# Round by Round: Sequence Swaps in a Minibinder for an Acyl Carrier Protein

The target is an acyl carrier protein from Kitasatospora.

Target sequence: MTDIASEQIPDVISQLVNLIAPTKKDRIGPDTKLVSELGYHSLAMVQMGLTLEDVFEFDGLPQERASALETVQEITDLVRELLDEGEGVLPTVDHLQSIVVPLGGDWPPAS

Starting binder, the first reference: SDDDDDERELFRFLARILRYLIDTMSEEEIDIILDAIKDLMGDEVSEEQVERVKRLIKRRRERRRR

A model of the two together, with the target as the first chain:
Amino acid sequence: MTDIASEQIPDVISQLVNLIAPTKKDRIGPDTKLVSELGYHSLAMVQMGLTLEDVFEFDGLPQERASALETVQEITDLVRELLDEGEGVLPTVDHLQSIVVPLGGDWPPAS
Amino acid sequence: SDDDDDERELFRFLARILRYLIDTMSEEEIDIILDAIKDLMGDEVSEEQVERVKRLIKRRRERRRR
């Protein structure tokens, strides 16, 4: 059994962001914008927030910070900060796979 | 702000409202609201996405029941 390492958080976030995105991209970078580049509308934003809570077992997200997110890096920073504060847990590989496989992905991503 | 900023802010505002409703309404009421969102947003929202959000909400409520 293998747990996701904290160093892998950026890759986990990038995959989740792209799997949920209405507009898929081959490559997601830290500056990629959720609305203008990935087509996130209100329901996709809600789905992303709920998915983060599920993956990392957060008991909610700070709404002021969460509603201000623009880029993939800002999501990564929020997740890291919550984990550093003792909120939630890093997922196991099995737990992450249980979330990404139904979305059409795999962990680790193919190529 | 330009048109992209206005659209982004509208989506953020609506997402914030929906998160509030998820925390305050019954599972049945939020399912009705999500179905209404599907009807209003047409092609931008798929039935599959709505069903995924409903399942996420159910899982969230199960975690909170302890």

Every structure and outcome below is computed, not measured: the effect of each swap is inferred from how a structure prediction model scores the interface.

## Round 1: R12K/R52Q/L56F/R60Y

This round changes R12 on the binder's helix 1 to lysine, and R52, L56 and R60 on helix 3 to glutamine, phenylalanine and tyrosine. The set is strongly disfavored by the calculation, so the reference stays as it is. In the reference, R12 lies against the target's M45 and A68, and its side chain hydrogen-bonds to the backbone of A68 and L69. K12 turns instead to Q63 and S67, with a salt bridge to E64. Q52 swaps a bond to the backbone of P102 for one to Q47, F56 spreads over Q47, L50 and T51, and Y60 gives up the salt bridge to E53 for contact with L50 and D54. The whole binder also settles differently on the target, so the loss can't be pinned on one swap.

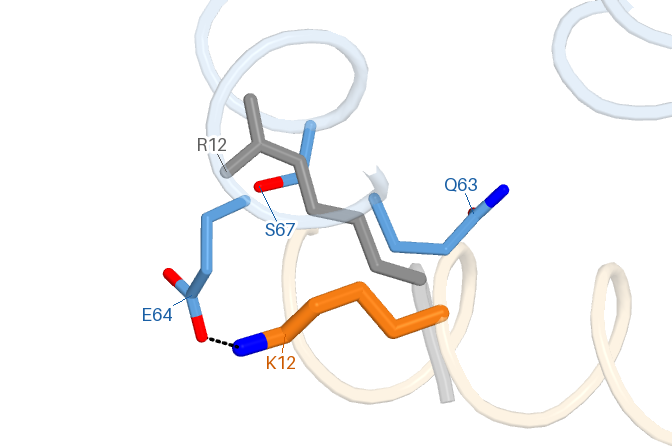
Close-up of R12K, with the old side chain in gray, the new one in orange and the target's Q63, E64 and S67 in blue. In every panel, a dashed line is a polar contact in that particular model; the text follows the consensus of the predictions, so the two can differ.

## Round 2: F11Y/R52F/V53R

F11 on helix 1 becomes tyrosine, while R52 and V53 on helix 3 become phenylalanine and arginine. The combination ranks far worse and is dropped. Before the swaps, F11 packs against the target's V35, H41 and M45, with its backbone hydrogen-bonded to S42; R52 reaches P102 and L103, and V53 nestles against L43 and Q47. Afterwards the model finds no dependable placement for any of the three, so there are no new contacts to interpret. One possible reason is that V53R puts a long, charged side chain where a small greasy one met L43, but the round doesn't separate the three.

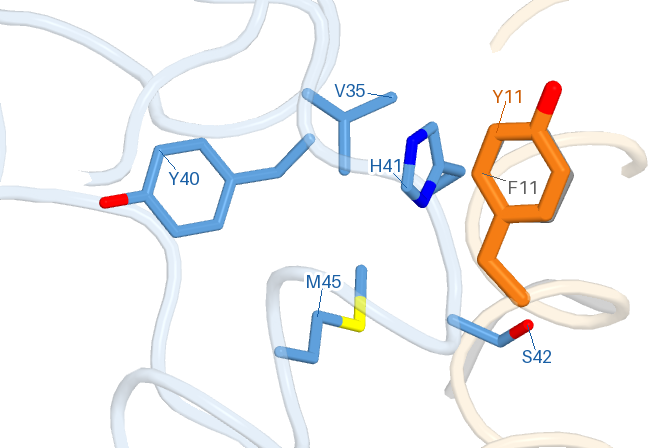
Close-up of F11Y, with the target's V35, Y40, H41, S42 and M45.

## Round 3: R8I/Q49T/I57W

Here R8 on helix 1 turns into isoleucine, and Q49 and I57 on helix 3 into threonine and tryptophan. Binding is predicted to weaken by a large margin, and the reference is kept. R8 normally touches V35 and forms a salt bridge with the target's E70; I8 keeps the first contact but, having no charge, can't make the second. T49 still meets L43 but loses the hydrogen bond to Q47. W57 only grazes L50, as I57 did, despite its size. F11 and R12 also lose contacts with M45. The missing charge pair at position 8 probably contributes, though it may not be the main cause.

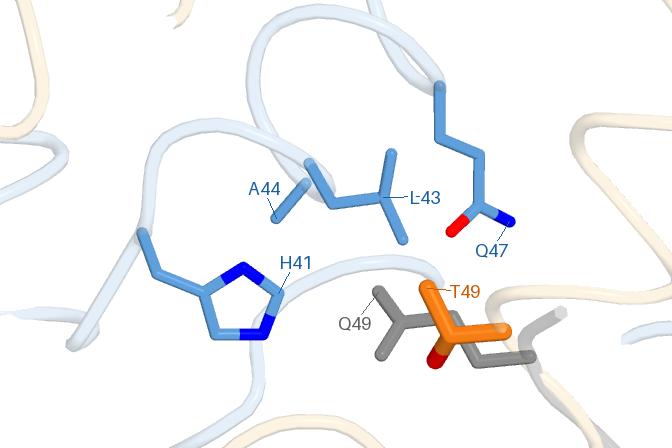
Close-up of Q49T, with the target's H41, L43, A44 and Q47.

## Round 4: L10E/L14I/M41E/L56F

The swaps are L10E and L14I on helix 1, M41E on helix 2 and L56F on helix 3. Together they rank far worse than the reference, which carries on unchanged. L10 and L14 at first merely brush the target's S42; E10 loses even that, while I14 packs against it properly. M41 rests on H41, but E41 forms a hydrogen bond to S42 instead. F56 shifts from L50 and D54 to Q47, L50 and T51. The backbone bond from F11 to S42 also disappears. Putting acids in place of two greasy residues is a likely burden, but the contacts can't divide the blame.

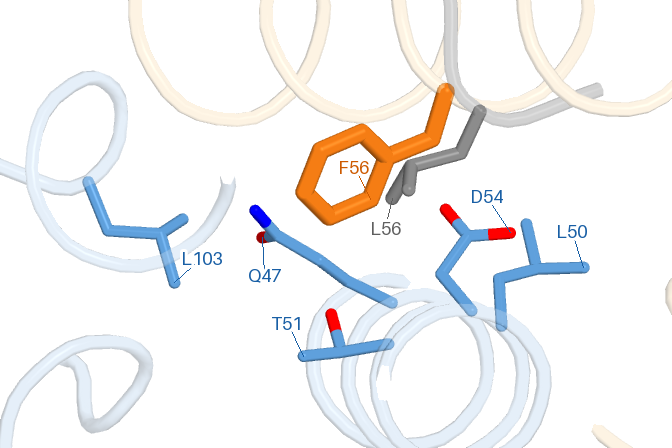
Close-up of L56F, with the target's Q47, L50, T51, D54 and L103.

## Round 5: R8E/A15G/L56V

R8 and A15, both on helix 1, become glutamate and glycine, and L56 on helix 3 becomes valine. The calculation disfavors this trio, and none of it is carried forward. E8 still touches V35, but its negative charge now sits close to the target's E70, where R8 had a salt bridge. A15 packs on S42 and M45; G15, with no side chain, just skims S42 and V46. The shorter V56 keeps L50 and loses D54. Repulsion between E8 and E70 is the plainest suspect, though the other two swaps also trim contacts.

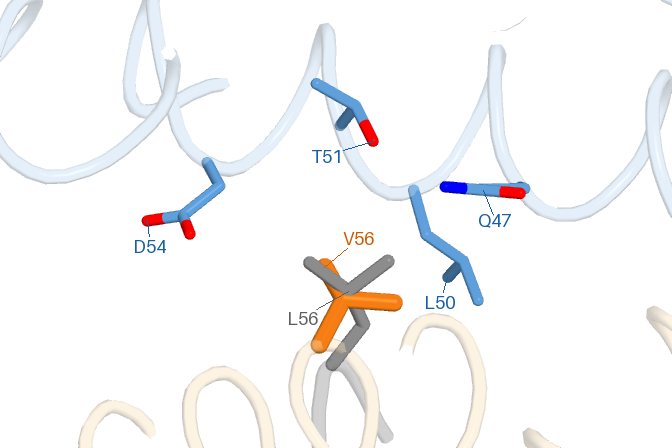
Close-up of L56V, with the target's Q47, L50, T51 and D54.

## Round 6: R8D/E44S/Q49Y/R52P

This set places aspartate at position 8 on helix 1, serine at 44 in the loop, and tyrosine and proline at 49 and 52 on helix 3. It comes out level with the reference, which therefore stays. D8 keeps V35 but not the salt bridge to E70. S44 loses the backbone hydrogen bond that E44 makes to the target's H41, and P52 loses the arginine's hold on P102 and L103. Y49, by contrast, gains a great deal: it packs on P22, H41, L43 and A44, and its side chain bonds to the backbone of I20. That broad aromatic contact may offset the polar losses.

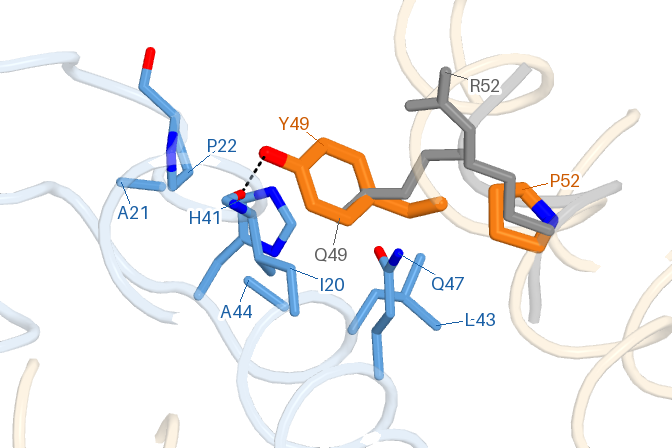
Close-up of Q49Y and R52P, with the target's I20, A21, P22, H41, L43, A44 and Q47.

## Round 7: F11Y/R12M/L14Y/Q49F

Three swaps fall on helix 1, F11Y, R12M and L14Y, and one on helix 3, Q49F. The design ranks worse, and the reference holds. Y11 keeps V35, H41 and the backbone bond to S42, and trades M45 for the target's Y40. M12 packs on M45, S67 and L69 but can't replace the arginine's bonds to the backbone of A68 and L69. Y14 still only brushes S42, and F49 lies on H41, A44 and Q47. Meanwhile A15 loses both S42 and M45. Bulkier neighbors may have crowded that small residue out, but this is a guess.

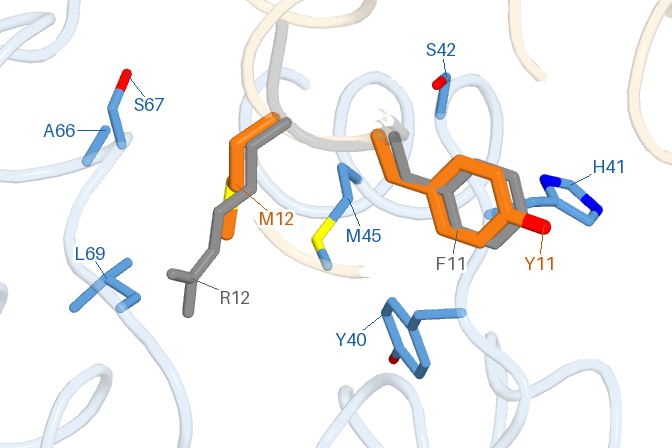
Close-up of F11Y and R12M, with the target's Y40, H41, S42, M45, A66, S67 and L69.

## Round 8: L14I/R52L/I57V

L14 on helix 1 is changed to isoleucine, and R52 and I57 on helix 3 to leucine and valine. The calculation sees no real difference, so nothing is carried forward. I14 packs on the target's S42, where L14 only skimmed it. L52 gives up the arginine's hydrogen bond to the backbone of P102 and makes just light contact with Q47, P102 and L103. V57 grazes L50 exactly as I57 did. The gain at 14 may balance the loss at 52, or each may matter little.

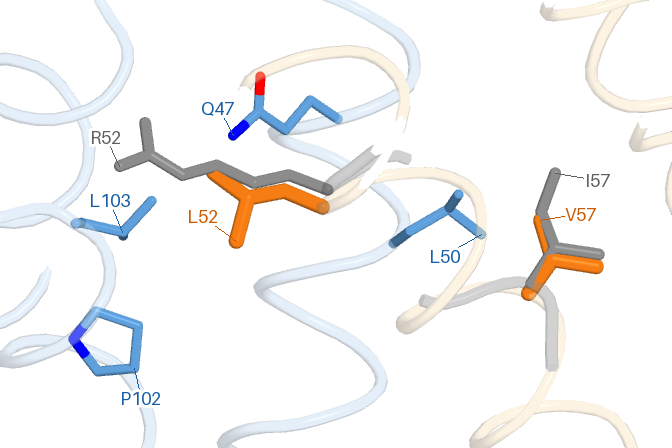
Close-up of R52L and I57V, with the target's Q47, L50, P102 and L103.

## Round 9: R12L/L34F/R52E

The swaps are R12L on helix 1, L34F on helix 2 and R52E on helix 3. The result is predicted to bind less well than the reference, which remains. L12 packs on the target's M45 and S67 but loses A68 and the bonds to the backbone of A68 and L69. F34 gains a proper contact with L43, which L34 barely met. E52 still touches L103, without the bond to P102. The lost polar contacts at 12 and 52 fit the drop, but the round can't say which counts more.

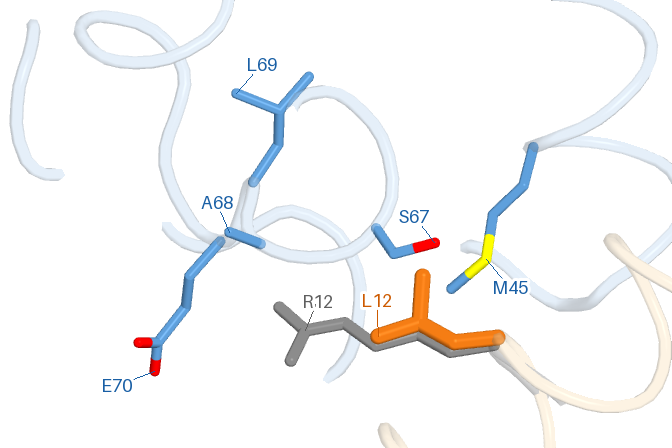
Close-up of R12L, with the target's M45, S67, A68, L69 and E70.

## Round 10: A15E/R19L/R60T/R63K

A15 and R19 on helix 1 become glutamate and leucine; R60 and R63 on helix 3 become threonine and lysine. This version ranks far worse and is set aside. E15 swaps S42 for V46 while keeping M45. L19 leaves the target's Q63 for the greasy pair V46 and L50. T60 rests on L50 but loses the salt bridge to E53, whereas K63 keeps its salt bridge to D54. R8 also loses both V35 and E70. A charged, longer side chain at 15, in a spot that held a small alanine, may push the helix away, though T60 is a suspect too.

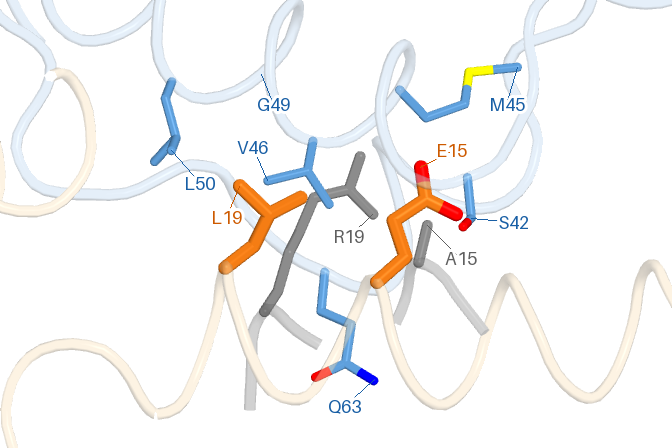
Close-up of A15E and R19L, with the target's S42, M45, V46, G49, L50 and Q63.

## Round 11: D3P/F11Y/R12I

All three swaps are on helix 1: D3 to proline, F11 to tyrosine and R12 to isoleucine. The set ranks better, and all three become part of the new reference. Position 3 touches nothing on the target before or after. Y11 keeps everything F11 had, including the backbone bond to S42, and adds the target's Y40. I12 packs on M45 and S67 but gives up the arginine's bonds to the backbone of A68 and L69. R8 now makes those two bonds, letting go of its salt bridge to E70. The likely benefit is that polar contact survives while position 12 turns greasy, though the swaps are not tested apart.

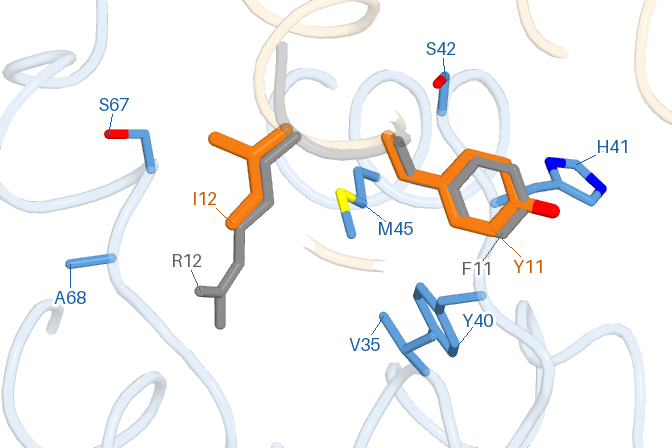
Close-up of F11Y and R12I, with the target's V35, Y40, H41, S42, M45, S67 and A68.

## Round 12: A15R/R52Q/R59K

Against the new reference, A15 on helix 1 becomes arginine, and R52 and R59 on helix 3 become glutamine and lysine. The outcome is a steep fall, and the reference is unchanged. Q52 still bonds to the backbone of P102 and touches L103, and K59 keeps its salt bridge with the target's D54. R15 holds on to M45 but loses S42, and R8 loses V35 along with its bonds to A68 and L69. With the helix 3 contacts intact, the bulk and charge of R15 are the likelier trouble, though that remains an inference.

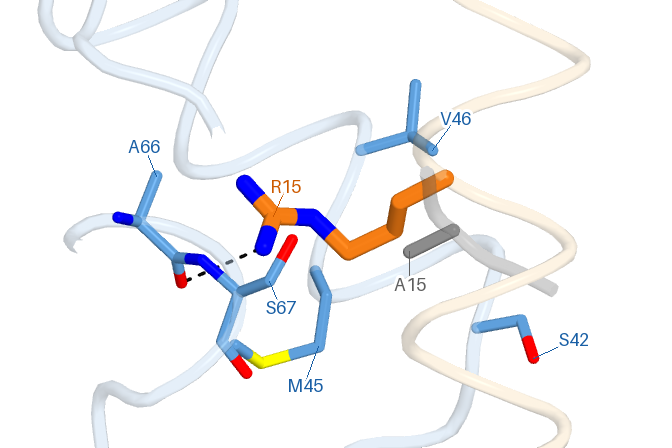
Close-up of A15R, with the target's S42, M45, V46, A66 and S67.

## Round 13: L10N/Q49D/L56M

L10 on helix 1 is replaced by asparagine, and Q49 and L56 on helix 3 by aspartate and methionine. The trio ranks worse and goes no further. N10 skims the target's S42 just as L10 did. D49 loses both L43 and the hydrogen bond to Q47, leaving a faint touch. M56 packs on L50 and T51 in place of Q47 and L50, and Y11 lets go of Y40. The thinner contact at 49 could explain the drop, but the contacts alone don't settle it.

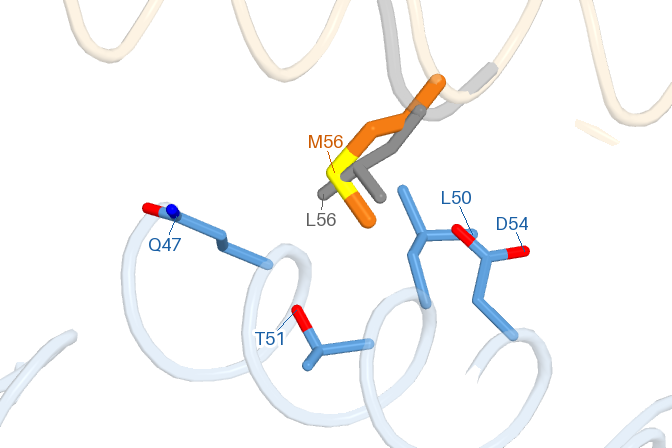
Close-up of L56M, with the target's Q47, L50, T51 and D54.

## Round 14: R19M/D23S/Q49D/R60H

R19 and D23 on helix 1 become methionine and serine, and Q49 and R60 on helix 3 become aspartate and histidine. The calculation disfavors the set, and the reference stands. R19 has only loose contacts in this reference, while M19 packs firmly on the target's V46 and L50. Position 23 faces no target residue either way. D49 loses its contacts altogether. H60 gains L50 and a hydrogen bond to E53 but gives up the arginine's salt bridge there, which may be part of the cost.

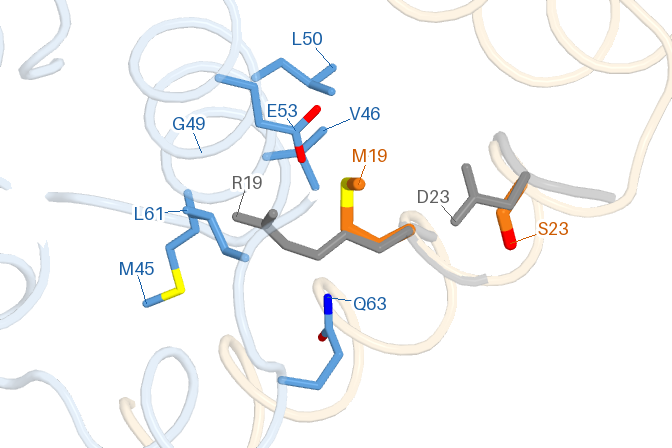
Close-up of R19M and D23S, with the target's M45, V46, G49, L50, E53, L61 and Q63.

## Round 15: R16N/R19E/E44L

Helix 1 receives R16N and R19E, and the loop receives E44L. Binding is predicted to weaken greatly, so the reference is retained. R16 packs on the target's S67, but the shorter N16 reaches nothing. E19 keeps only a light touch on V46. L44 packs on H41 in place of the backbone bond E44 makes there. R8 loses V35, A68 and L69 as well. An acid at 19, on a side of the target that carries E53, is a plausible part of the problem.

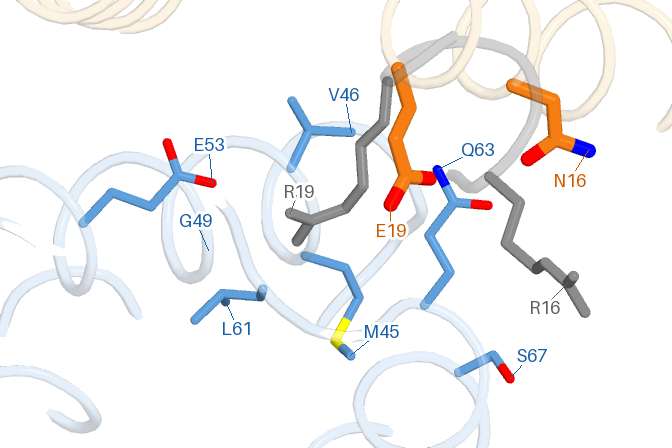
Close-up of R19E and R16N, with the target's M45, V46, G49, E53, L61, Q63 and S67.

## Round 16: L14T/R19M/I37V/Q49D

L14 and R19 on helix 1 become threonine and methionine, I37 on helix 2 becomes valine, and Q49 on helix 3 becomes aspartate. This combination ranks better, and all four swaps join the reference. T14 packs on the target's S42, which L14 only brushed, and M19 settles on V46 and L50. V37 is as remote from the target as I37 was. D49 keeps just a faint contact with Q47, and Y11 loses Y40. R19M and Q49D also appear in round 14, which ranks worse, so the difference lies in their partners: L14T and I37V may help here, or D23S and R60H may hurt there.

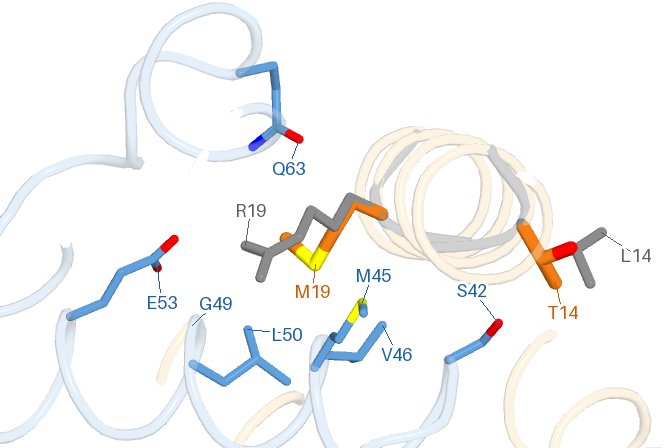
Close-up of R19M and L14T, with the target's S42, M45, V46, G49, L50, E53 and Q63.

## Round 17: I12N/V50R/R52G

I12 on helix 1 becomes asparagine, and V50 and R52 on helix 3 become arginine and glycine. The set is heavily disfavored and is not kept. N12 still touches the target's M45 and S67 and even adds a hydrogen bond to the backbone of S67. R50 loses the light contact V50 had with L43, and G52, lacking a side chain, loses P102 and L103. R8 drops its bonds to A68 and L69, and the binder's D5 comes near E70, acid beside acid. Those losses fit the fall better than anything N12 does directly.

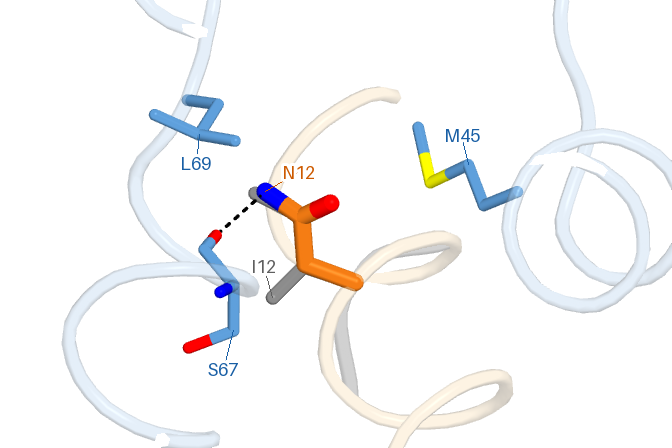
Close-up of I12N, with the target's M45, S67 and L69.

## The final design

The best-ranked design is the reference set in round 16. It differs from the start by D3P, F11Y, R12I, L14T, R19M, I37V and Q49D, and ranks better than the start.

Final binder: SDPDDDERELYIFTARILMYLIDTMSEEEIDIILDAVKDLMGDEVSEEDVERVKRLIKRRRERRRR

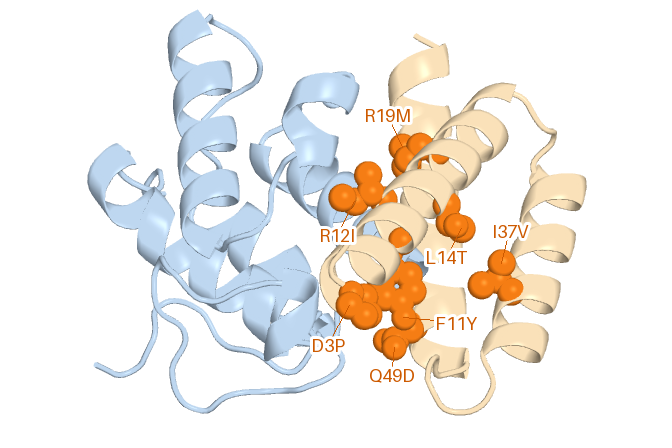
The whole final complex, with the target in pale blue, the binder in pale orange and the side chains that differ from the start as orange spheres.

## What this target wants from a binder

The predictions favor a helix 1 with a mostly greasy face and an arginine near its start. Y11 meets V35, H41 and M45, I12 meets M45 and S67, and M19 meets V46 and L50. None of these is a guarantee: F11Y and R19M also appear in sets that rank worse, and at position 12 lysine, leucine, methionine and asparagine all came in losing sets. Position 14 seems to suit a small side chain that can rest on S42, such as threonine. Position 15 seems to want alanine: glycine, glutamate and arginine all came with losses.

R8 is best kept, since it can bond to the backbone of A68 and L69 or pair with E70. Acids there risk repulsion, although R8D sat in a set that broke even.

On helix 3, the predictions favor leucine at 56, where phenylalanine, valine and methionine all came in losing sets, and arginines at 59, 60 and 63 facing the target's acidic E53 and D54. Position 52 is more forgiving: arginine holds P102, yet proline and leucine appeared in sets that held level. Position 49 is unresolved, since aspartate appears in both better and worse designs.

What to avoid, then, is bulk or charge at 15, acid near E53 or E70, and the loss of the arginines facing E53 and D54. Most swaps were tried in company, so these are leanings to test one at a time, and whether any of the designs binds is still unknown.